User: The target is a DUF4325 domain-containing protein from Sulfobacillus.

Its sequence, which may be one domain of the protein: MEPLIIDCAAFCHSPILGQRAQAQPLRTLLETHIAQNHPVICDFRGVEVLTSAFMDECFGQLWDHVPHDTLRTLIRVRHLNANNHAIWQFVLAHRNTASHPRHNDA

The starting design, a 67-residue minibinder: SYYELFLEEQRLAEEVLDLLQSSSMSEERKQEIRNYLRKVMARLAATGGIRRTIRELRRIIRIIRAA

Computed backbone of the complex, before any changes:
């Protein structure tokens, strides 16, 4: 099955993806395809500014509510520039820590 | 630490965009500021540039608030 490729800058009509409201339609689209077991590639070519707020609202929410094996299978991202890749890693690492109970001393 | 500067830079970038959205400036002026924001953020990859980036973001916020 060929994955759906989403041109994120075109979908959001901006090379600046910085606000939670911009992220919500993209998250809803991803949720729809996940529910149908359709693989998706989010292409960030053309995205010059990406903020942690946008990534948290879109992908951080998915990480909280979708099994991680499902996300690894269905959702890929491409063409993050160096700054945007760092934001991606920060949001996902921070979200995993924040959403997990603290049982370090079990 | 660089991590604390990165968090502040991200908070300021979000604030710029929120202030622009609610501003009564013309769309032409808002687009000029968005173009400047893009240039400011493009320099973020250089480690030596984050304090300058923070100062430039704070200047942008003052410009938006003064309008």
């Amino acid at each position: 099955m060929e994955p759906l490729i989403i041109d994120c800058a075109a979908f959001c009509h901006s090379p600046i993806l910085g606000q939670r409201a911009q992220a919500q339609p993209l998250r809803t689209l991803l949720e729809t395809h996940i529910a149908q077991n359709h693989p998706v590639i989010c292409d960030f070519r053309g995205v010059e500014v990406l903020t942690s707020a946008f990534m948290d609202e879109c992908f951080g929410q998915l990480w909280d509510h979708v099994p991680h094996d499902t996300l690894r299978t269905l959702i890929r991202v491409r063409h993050l520039n160096a700054n945007n890749h760092a934001i991606w890693q920060f949001v996902l690492a921070h979200r995993n820590t924040a959403s997990h109970p603290r049982h370090n001393d079990a | 630490s660089y991590y604390e500067l990165f968090l502040e830079e991200q908070r300021l970038a979000e604030e710029v965009l929120d202030l622009l959205q609610s501003s009564s400036m013309s769309e032409e002026r808002k687009q000029e500021i968005r173009n400047y924001l893009r240039k400011v953020m493009a320099r973020l990859a250089a480690t030596g540039g984050i304090r300058r980036t923070i100062r430039e973001l704070r200047r942008i916020i003052r410009i938006i608030r003064a309008a």

What is the site like?

Expert: It combines loop residues, including I16, Q19, E48, V49 and T51, with helical ones, including S52, A53 and the hydrophobic I87 and F90. The binder's first helix stretches from target F90 to Q19, while its second lies against target I16, E48 and V49. All structures and binding outcomes here are computational estimates, and none has been measured.

User: What happens with R to Y at position 34 and L to T at position 44?

Expert: This variant is predicted to bind worse than the start, which remains the incumbent, the best design so far. Both swaps are in the second helix, where R34 rests on target I16 and L44 grazes target N83. The variant has no reliable modelled placement, so its contacts are unknown, and neither swap can be singled out.

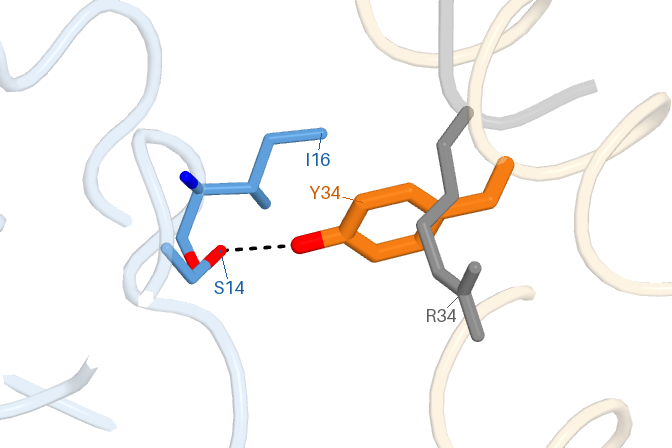
R to Y at position 34 near target S14 and I16, with the old side chain gray, the new one orange and target residues blue. Dashes in these pictures mark polar contacts in a single prediction; the description keeps to bonds found in a majority of the models.

User: And R to V at position 34 with L to Q at position 44?

Expert: Predicted binding is again worse, with no dependable pose. Valine may be too short to replace the arginine against target I16, but the polar glutamine at binder position 44 could also contribute.

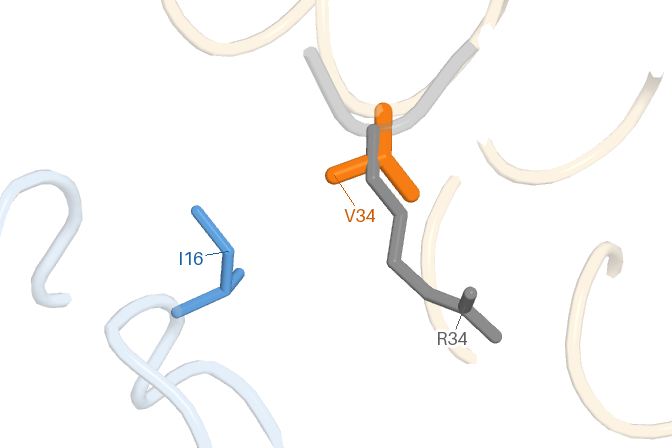
R to V at position 34, beside target I16.

User: What about L to I at position 17 and R to E at position 38?

Expert: The pair is expected to bind worse. In the incumbent, L17 nestles against target I16, G18 and Q19, and R38 forms a salt bridge with target E48. Glutamate might repel E48, and isoleucine branches closer to the backbone than leucine, but without a trustworthy pose both explanations are conjecture.

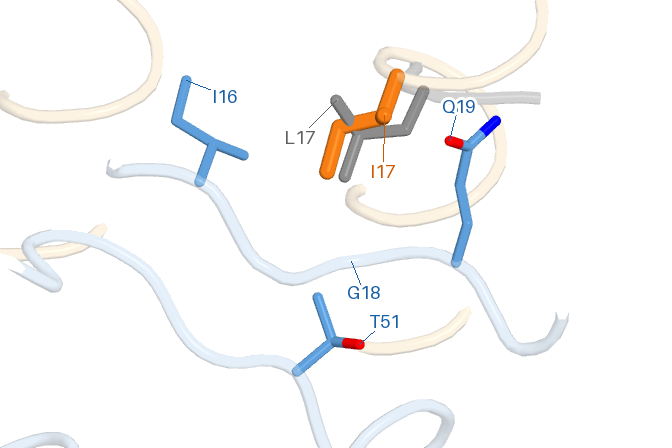
L to I at position 17, among target I16, G18, Q19 and T51.

User: How does R to I at position 38 fare with M to Q at position 41?

Expert: This variant is predicted to bind far better and becomes the incumbent. Binder I38 keeps the contact with target V49 but gives up I16 and the E48 salt bridge. Where M41 leaned on target V49, Q41 meets T51 and I87 and hydrogen bonds to the S52 backbone.

The whole binder shifts too. Its Y2 and F6 reach target H94, while Y3 leaves target F90, F6 leaves target I87, and Q10 loses its bond to the target S52 backbone. Glutamine's amide plausibly anchors the new arrangement, though the two swaps share the credit.

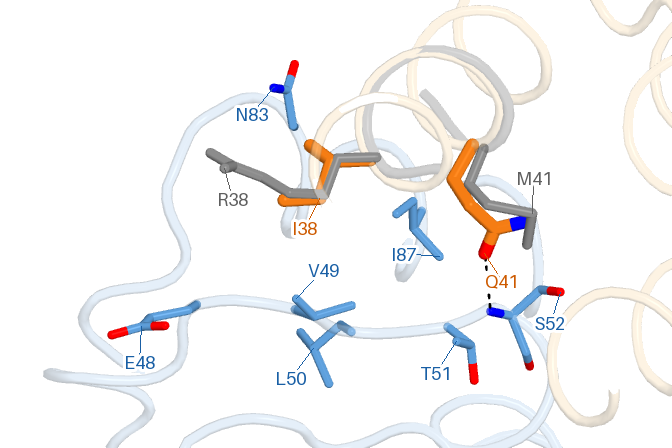
R to I at position 38 and M to Q at position 41 near target V49, T51, S52 and I87, with the old binder laid onto the new pose.

User: From there, what do L to G at position 37 and Q to R at position 41 do?

Expert: They make predicted binding far worse, leaving no credible pose. Binder L37 only brushes target V49 and T51, but glycine tends to destabilize helices. Arginine may also be too large for the spot where Q41 bonds to the target S52 backbone.

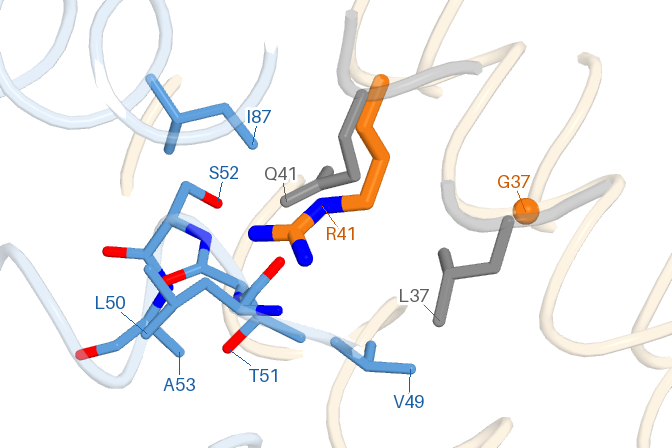
L to G at position 37 and Q to R at position 41 near target V49, T51, S52 and I87, with the variant overlaid on the earlier design's pose.

User: What about R to V at position 34 alone?

Expert: It is computed to bind far worse. Binder R34 lies against target I16, whereas V34 loses that contact and only skims V49. This suggests that the position needs arginine's long, flexible side chain to reach the target loop.

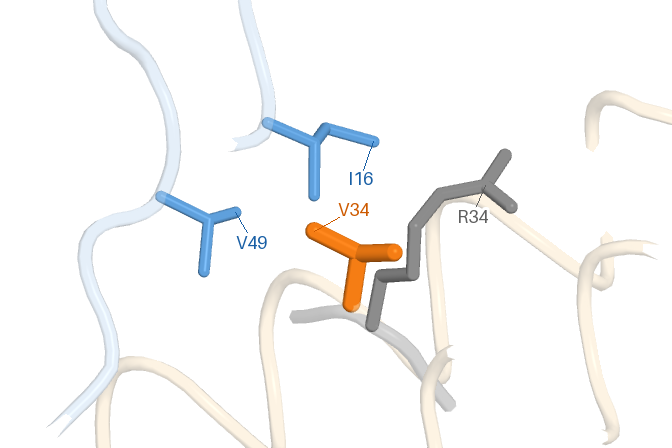
R to V at position 34, with target I16 and V49.

User: Suppose the swaps are I to K at position 38 and L to F at position 44?

Expert: Far worse binding is predicted. Binder K38 stays on target V49 and adds a salt bridge to E48, and F44 touches target F90 as the leucine does. Some contacts appear elsewhere, but hydrogen bonds vanish between Q41 and the target S52 backbone and between Y2 and target H94. Whichever swap is responsible, the salt bridge does not appear to compensate.

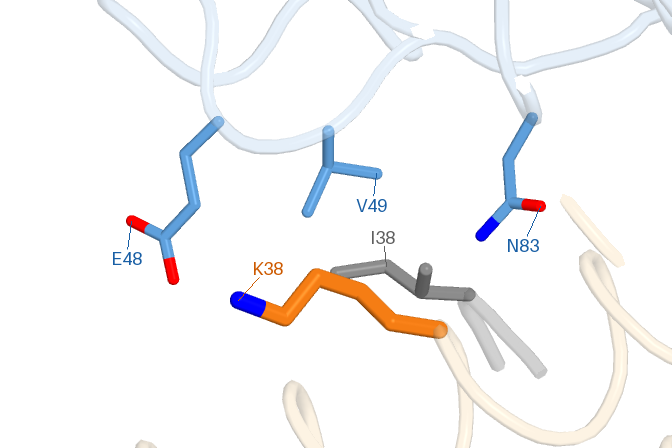
I to K at position 38, with target E48, V49 and N83.

User: And D to I at position 18?

Expert: The variant is predicted to bind better, and it takes over as incumbent. On the first helix, D18 hydrogen bonds to target Q19, while I18 rests against that same residue. Glutamine has a nonpolar stretch below its amide, so covering it may be worth more than an exposed hydrogen bond that competes with water.

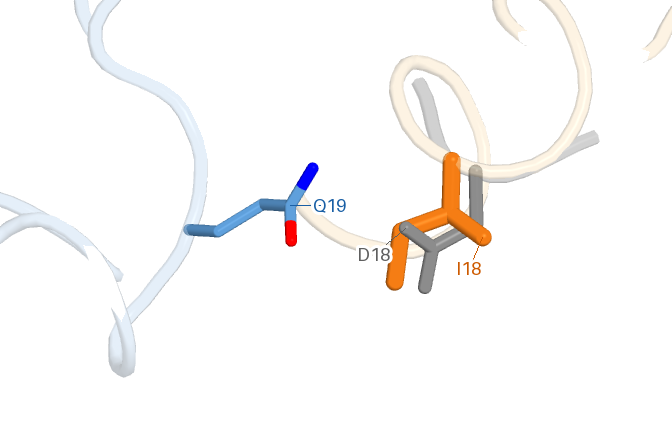
D to I at position 18, next to target Q19.

User: What does E to H at position 14 give?

Expert: Modelled binding is far worse. Binder E14 lies along target Q19 and hydrogen bonds to the R20 backbone. The histidine variant cannot be placed with confidence, perhaps because a ring cannot reproduce the reach and geometry of a carboxylate accepting that bond.

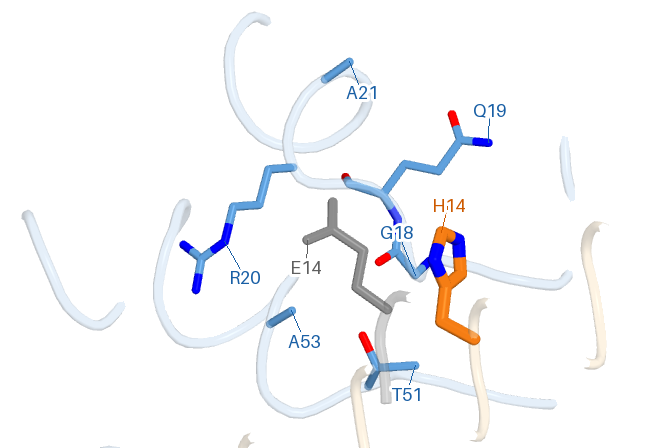
E to H at position 14, near target Q19, R20, A21 and A53.

User: How about E to Q at position 9 with I to R at position 18?

Expert: Together they are expected to bind far worse. Binder E9 hydrogen bonds to target S52, but Q9 finds no consistent partner, and R18 hardly reaches target Q19, which I18 covers. Despite gains elsewhere, binder A13 and L17 leave target T51, and Q41 loses a bond to the target L50 backbone. Either swap could be loosening the middle of the interface.

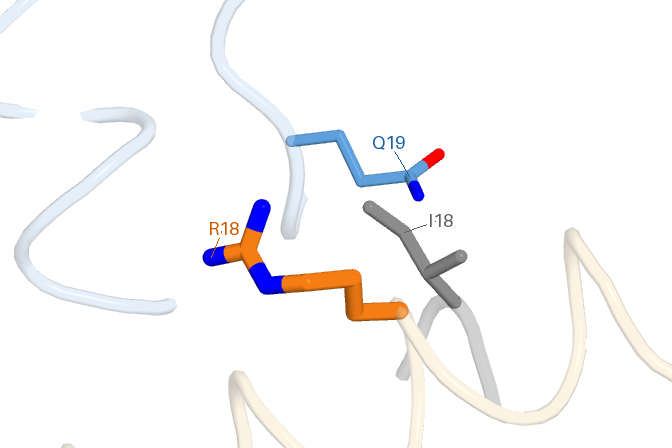
I to R at position 18, beside target Q19.

User: And E to H at position 9 with Q to H at position 10?

Expert: The prediction is far worse binding. Binder H9 still bonds to target S52. H10 stays against target S52, A53 and D56, but trades glutamine's hydrogen bond to R20 for one to S52. Binder F6 also loses target D56, and A13 loses target T51. Two adjacent rings may fit awkwardly, though so much survives that the contacts explain the drop only partly.

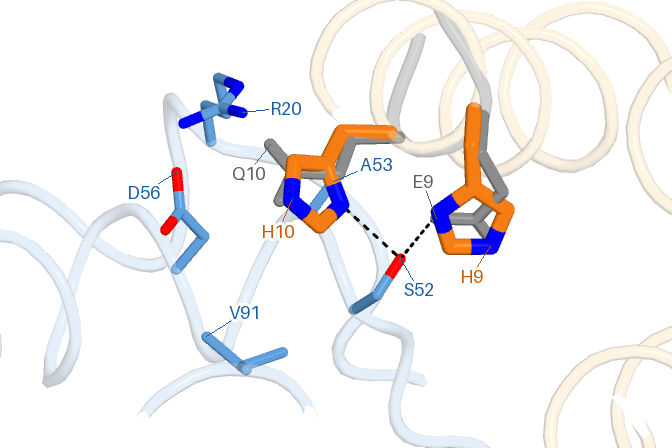
E to H at position 9 and Q to H at position 10, with target R20, S52, A53 and D56.

User: What comes of I to V at position 18?

Expert: It is predicted to bind about the same, so the incumbent keeps I18. Valine also sits on target Q19, suggesting that a smaller branched hydrophobe suffices. Binder A45 loses contact with target F90 at no evident cost.

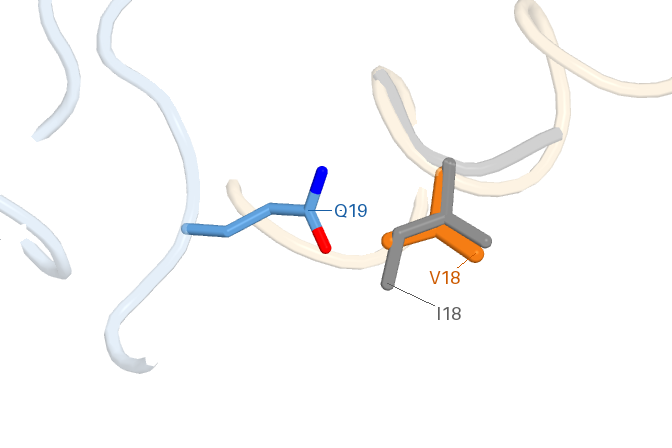
I to V at position 18, alongside target Q19.

User: And A to N at position 45?

Expert: Predicted binding is essentially unchanged, and alanine stays. On the second helix, A45 touches target A86 and F90. Asparagine keeps the F90 contact and hydrogen bonds to the A86 backbone, while binder F6 gains target R95 and I50 gains target F90. Extra contacts need not mean a better design, possibly because polar groups must shed water to make them.

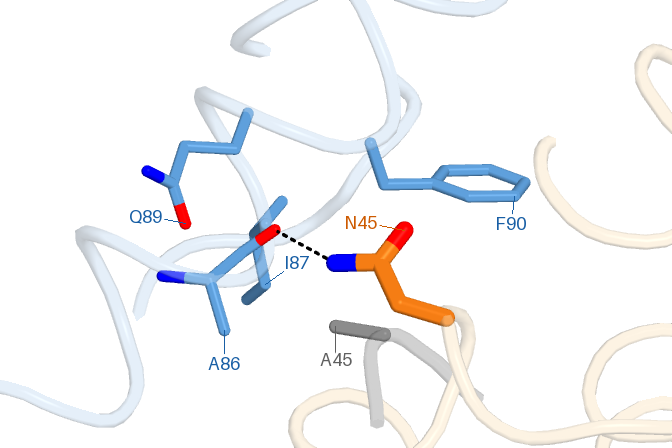
A to N at position 45, near target A86, I87, Q89 and F90.

User: What about E to Q at position 9 with G to D at position 49?

Expert: This variant is computed to bind worse. Here Q9 retains the bond to target S52, and position 49, in a binder loop, has no lasting target contact with either residue. Binder A13 and L17 lose target T51 and I38 loses target N83, although other contacts form. The cause could be the missing charge at position 9 or the loss of glycine's flexibility in the loop.

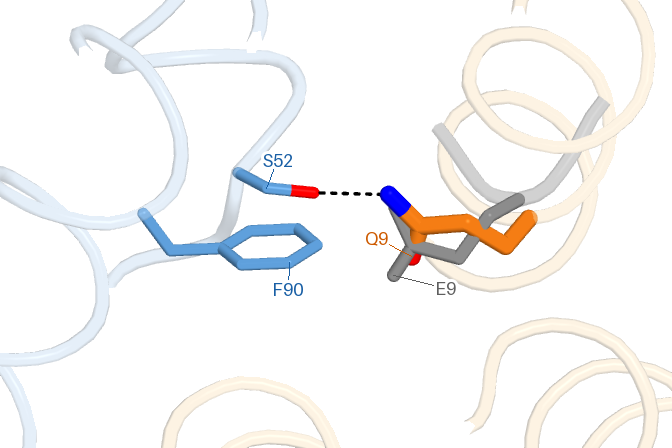
E to Q at position 9, with target S52 and F90.

User: How does I to V at position 18 do alongside L to E at position 44?

Expert: It is predicted to bind far worse. The partners are unchanged, with V18 on target Q19 and E44 on target F90. Since the valine alone makes little difference, the glutamate is the likely cause, presumably because holding a charge against a hydrophobic ring is costly.

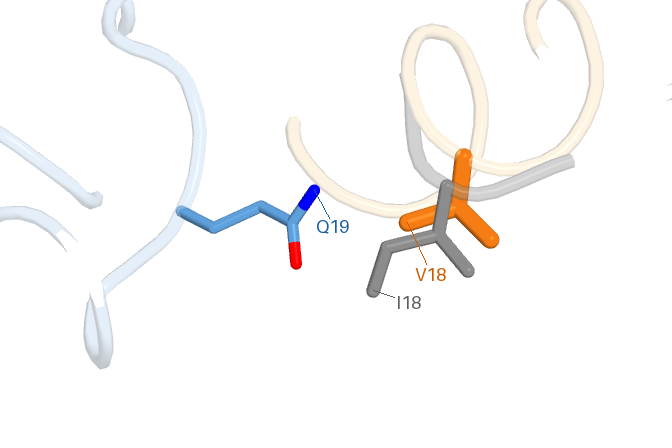
I to V at position 18, shown with target Q19.

User: And E to L at position 9?

Expert: Expected binding becomes far worse. Leucine cannot make the hydrogen bond from binder E9 to target S52, and it contacts target F90 instead. That bond may not be everything: variants that keep it through glutamine or histidine also lose ground, albeit with other swaps present, so glutamate's charge or shape may matter.

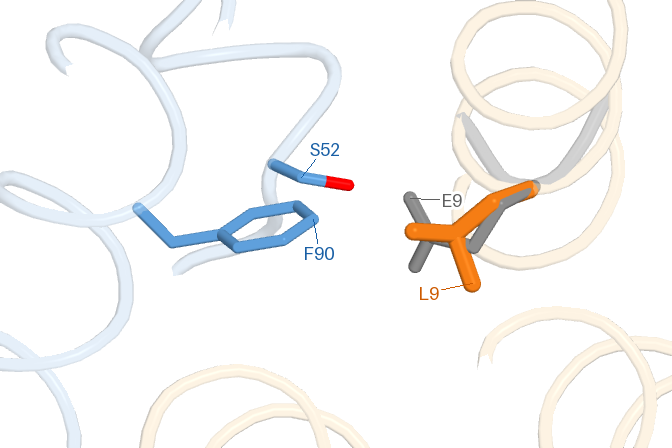
E to L at position 9, near target S52 and F90.

User: What do Y to E at position 3 and Q to N at position 10 do?

Expert: The variant is predicted to bind better, and both swaps enter the incumbent. Binder Y3 touches target A98, whereas E3 hydrogen bonds to target H94 and forms a salt bridge with R95. The shorter N10 keeps the bond to target R20 and the contacts with S52 and A53, adds a bond to S52 and lets go of D56. Charge pairing and a closer polar fit are both plausible, but neither swap is seen alone.

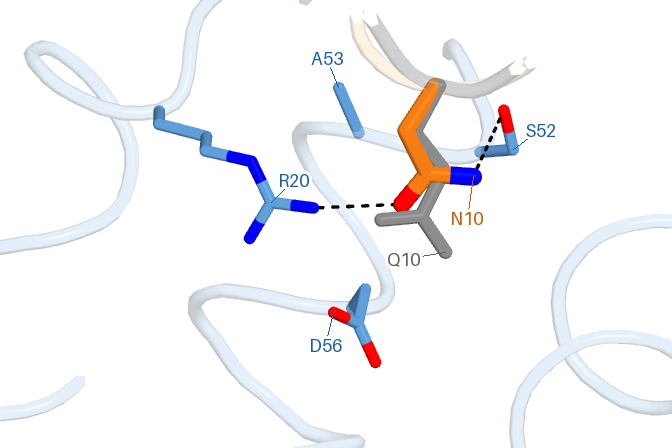
Q to N at position 10, among target R20, S52, A53 and D56.

User: How about F to M at position 6?

Expert: Worse binding is predicted. The ring of binder F6 spans target D56, F90, V91 and H94, while methionine reaches only F90 and H94. Binder E3 also loses its links to target H94 and R95, so the broad ring probably helps seat this end of the helix.

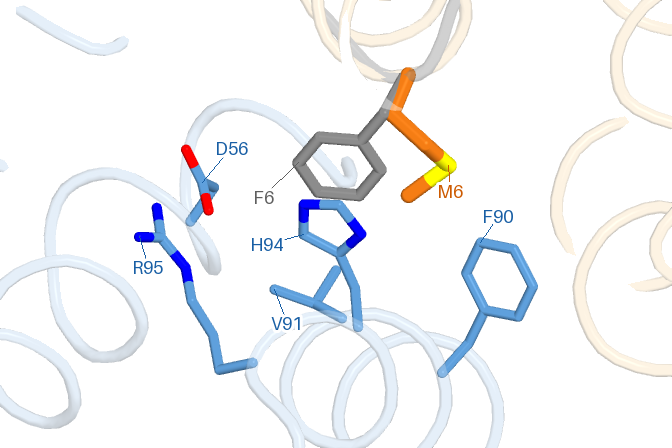
F to M at position 6, with target D56, F90, V91, H94 and R95.

User: And E to K at position 14?

Expert: That variant is expected to bind far worse, and no reliable pose emerges. Lysine's side chain cannot accept the hydrogen bond that E14 takes from the target R20 backbone, and it would bring positive charge near that arginine. As with histidine, losing the carboxylate is the likely problem.

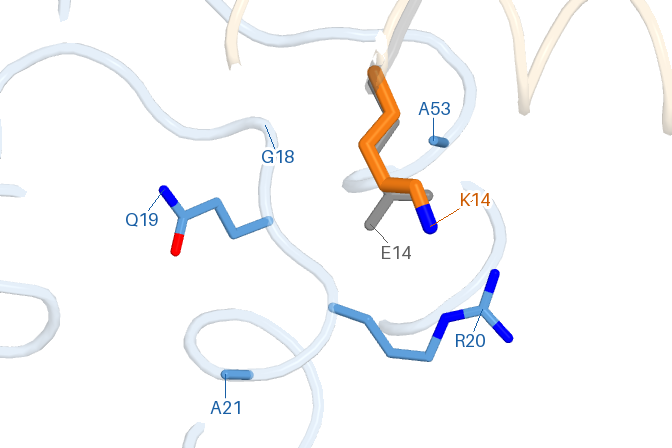
E to K at position 14, near target Q19, R20, A21 and A53.

User: Which design is best overall?

Expert: The incumbent, which is predicted to bind far better than the start and has a confidently modelled interface. It carries Y to E at position 3, Q to N at position 10, D to I at position 18, R to I at position 38 and M to Q at position 41.

Its sequence: SYEELFLEENRLAEEVLILLQSSSMSEERKQEIRNYLIKVQARLAATGGIRRTIRELRRIIRIIRAA

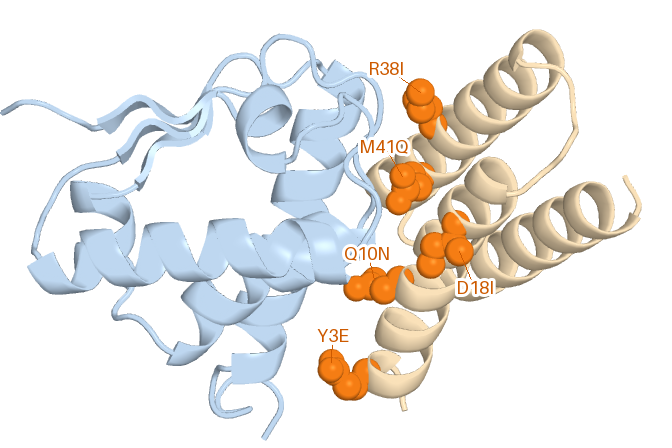
The whole final complex, with the target pale blue, the binder pale orange and side chains that differ from the start as orange spheres.

User: So what does this target want from a binder?

Expert: The predictions favor well-fitted polar groups in the middle of the interface: glutamate at position 14 for the target R20 backbone, glutamate at 9 for target S52, and glutamine at 41 for the target L50 and S52 backbone. The support for Q41 comes jointly with isoleucine at 38, against target V49. Likewise, glutamate at 3, facing target H94 and R95, is favored together with asparagine at 10, facing target R20 and S52.

Around these, they favor an aromatic ring at position 6 against target F90, V91 and H94, leucine at 44 on target F90, isoleucine or valine at 18 on target Q19, and arginine's long reach from 34 to target I16. Position 45 tolerates alanine or asparagine.

They argue against replacing the glutamates at 9 and 14, shortening the side chain at 34, removing the ring at 6, or putting an acid at 44. Nor do they reward contacts for their own sake: both comparisons of isoleucine with a basic residue at 38, each involving a second swap, favor the design without that salt bridge to target E48.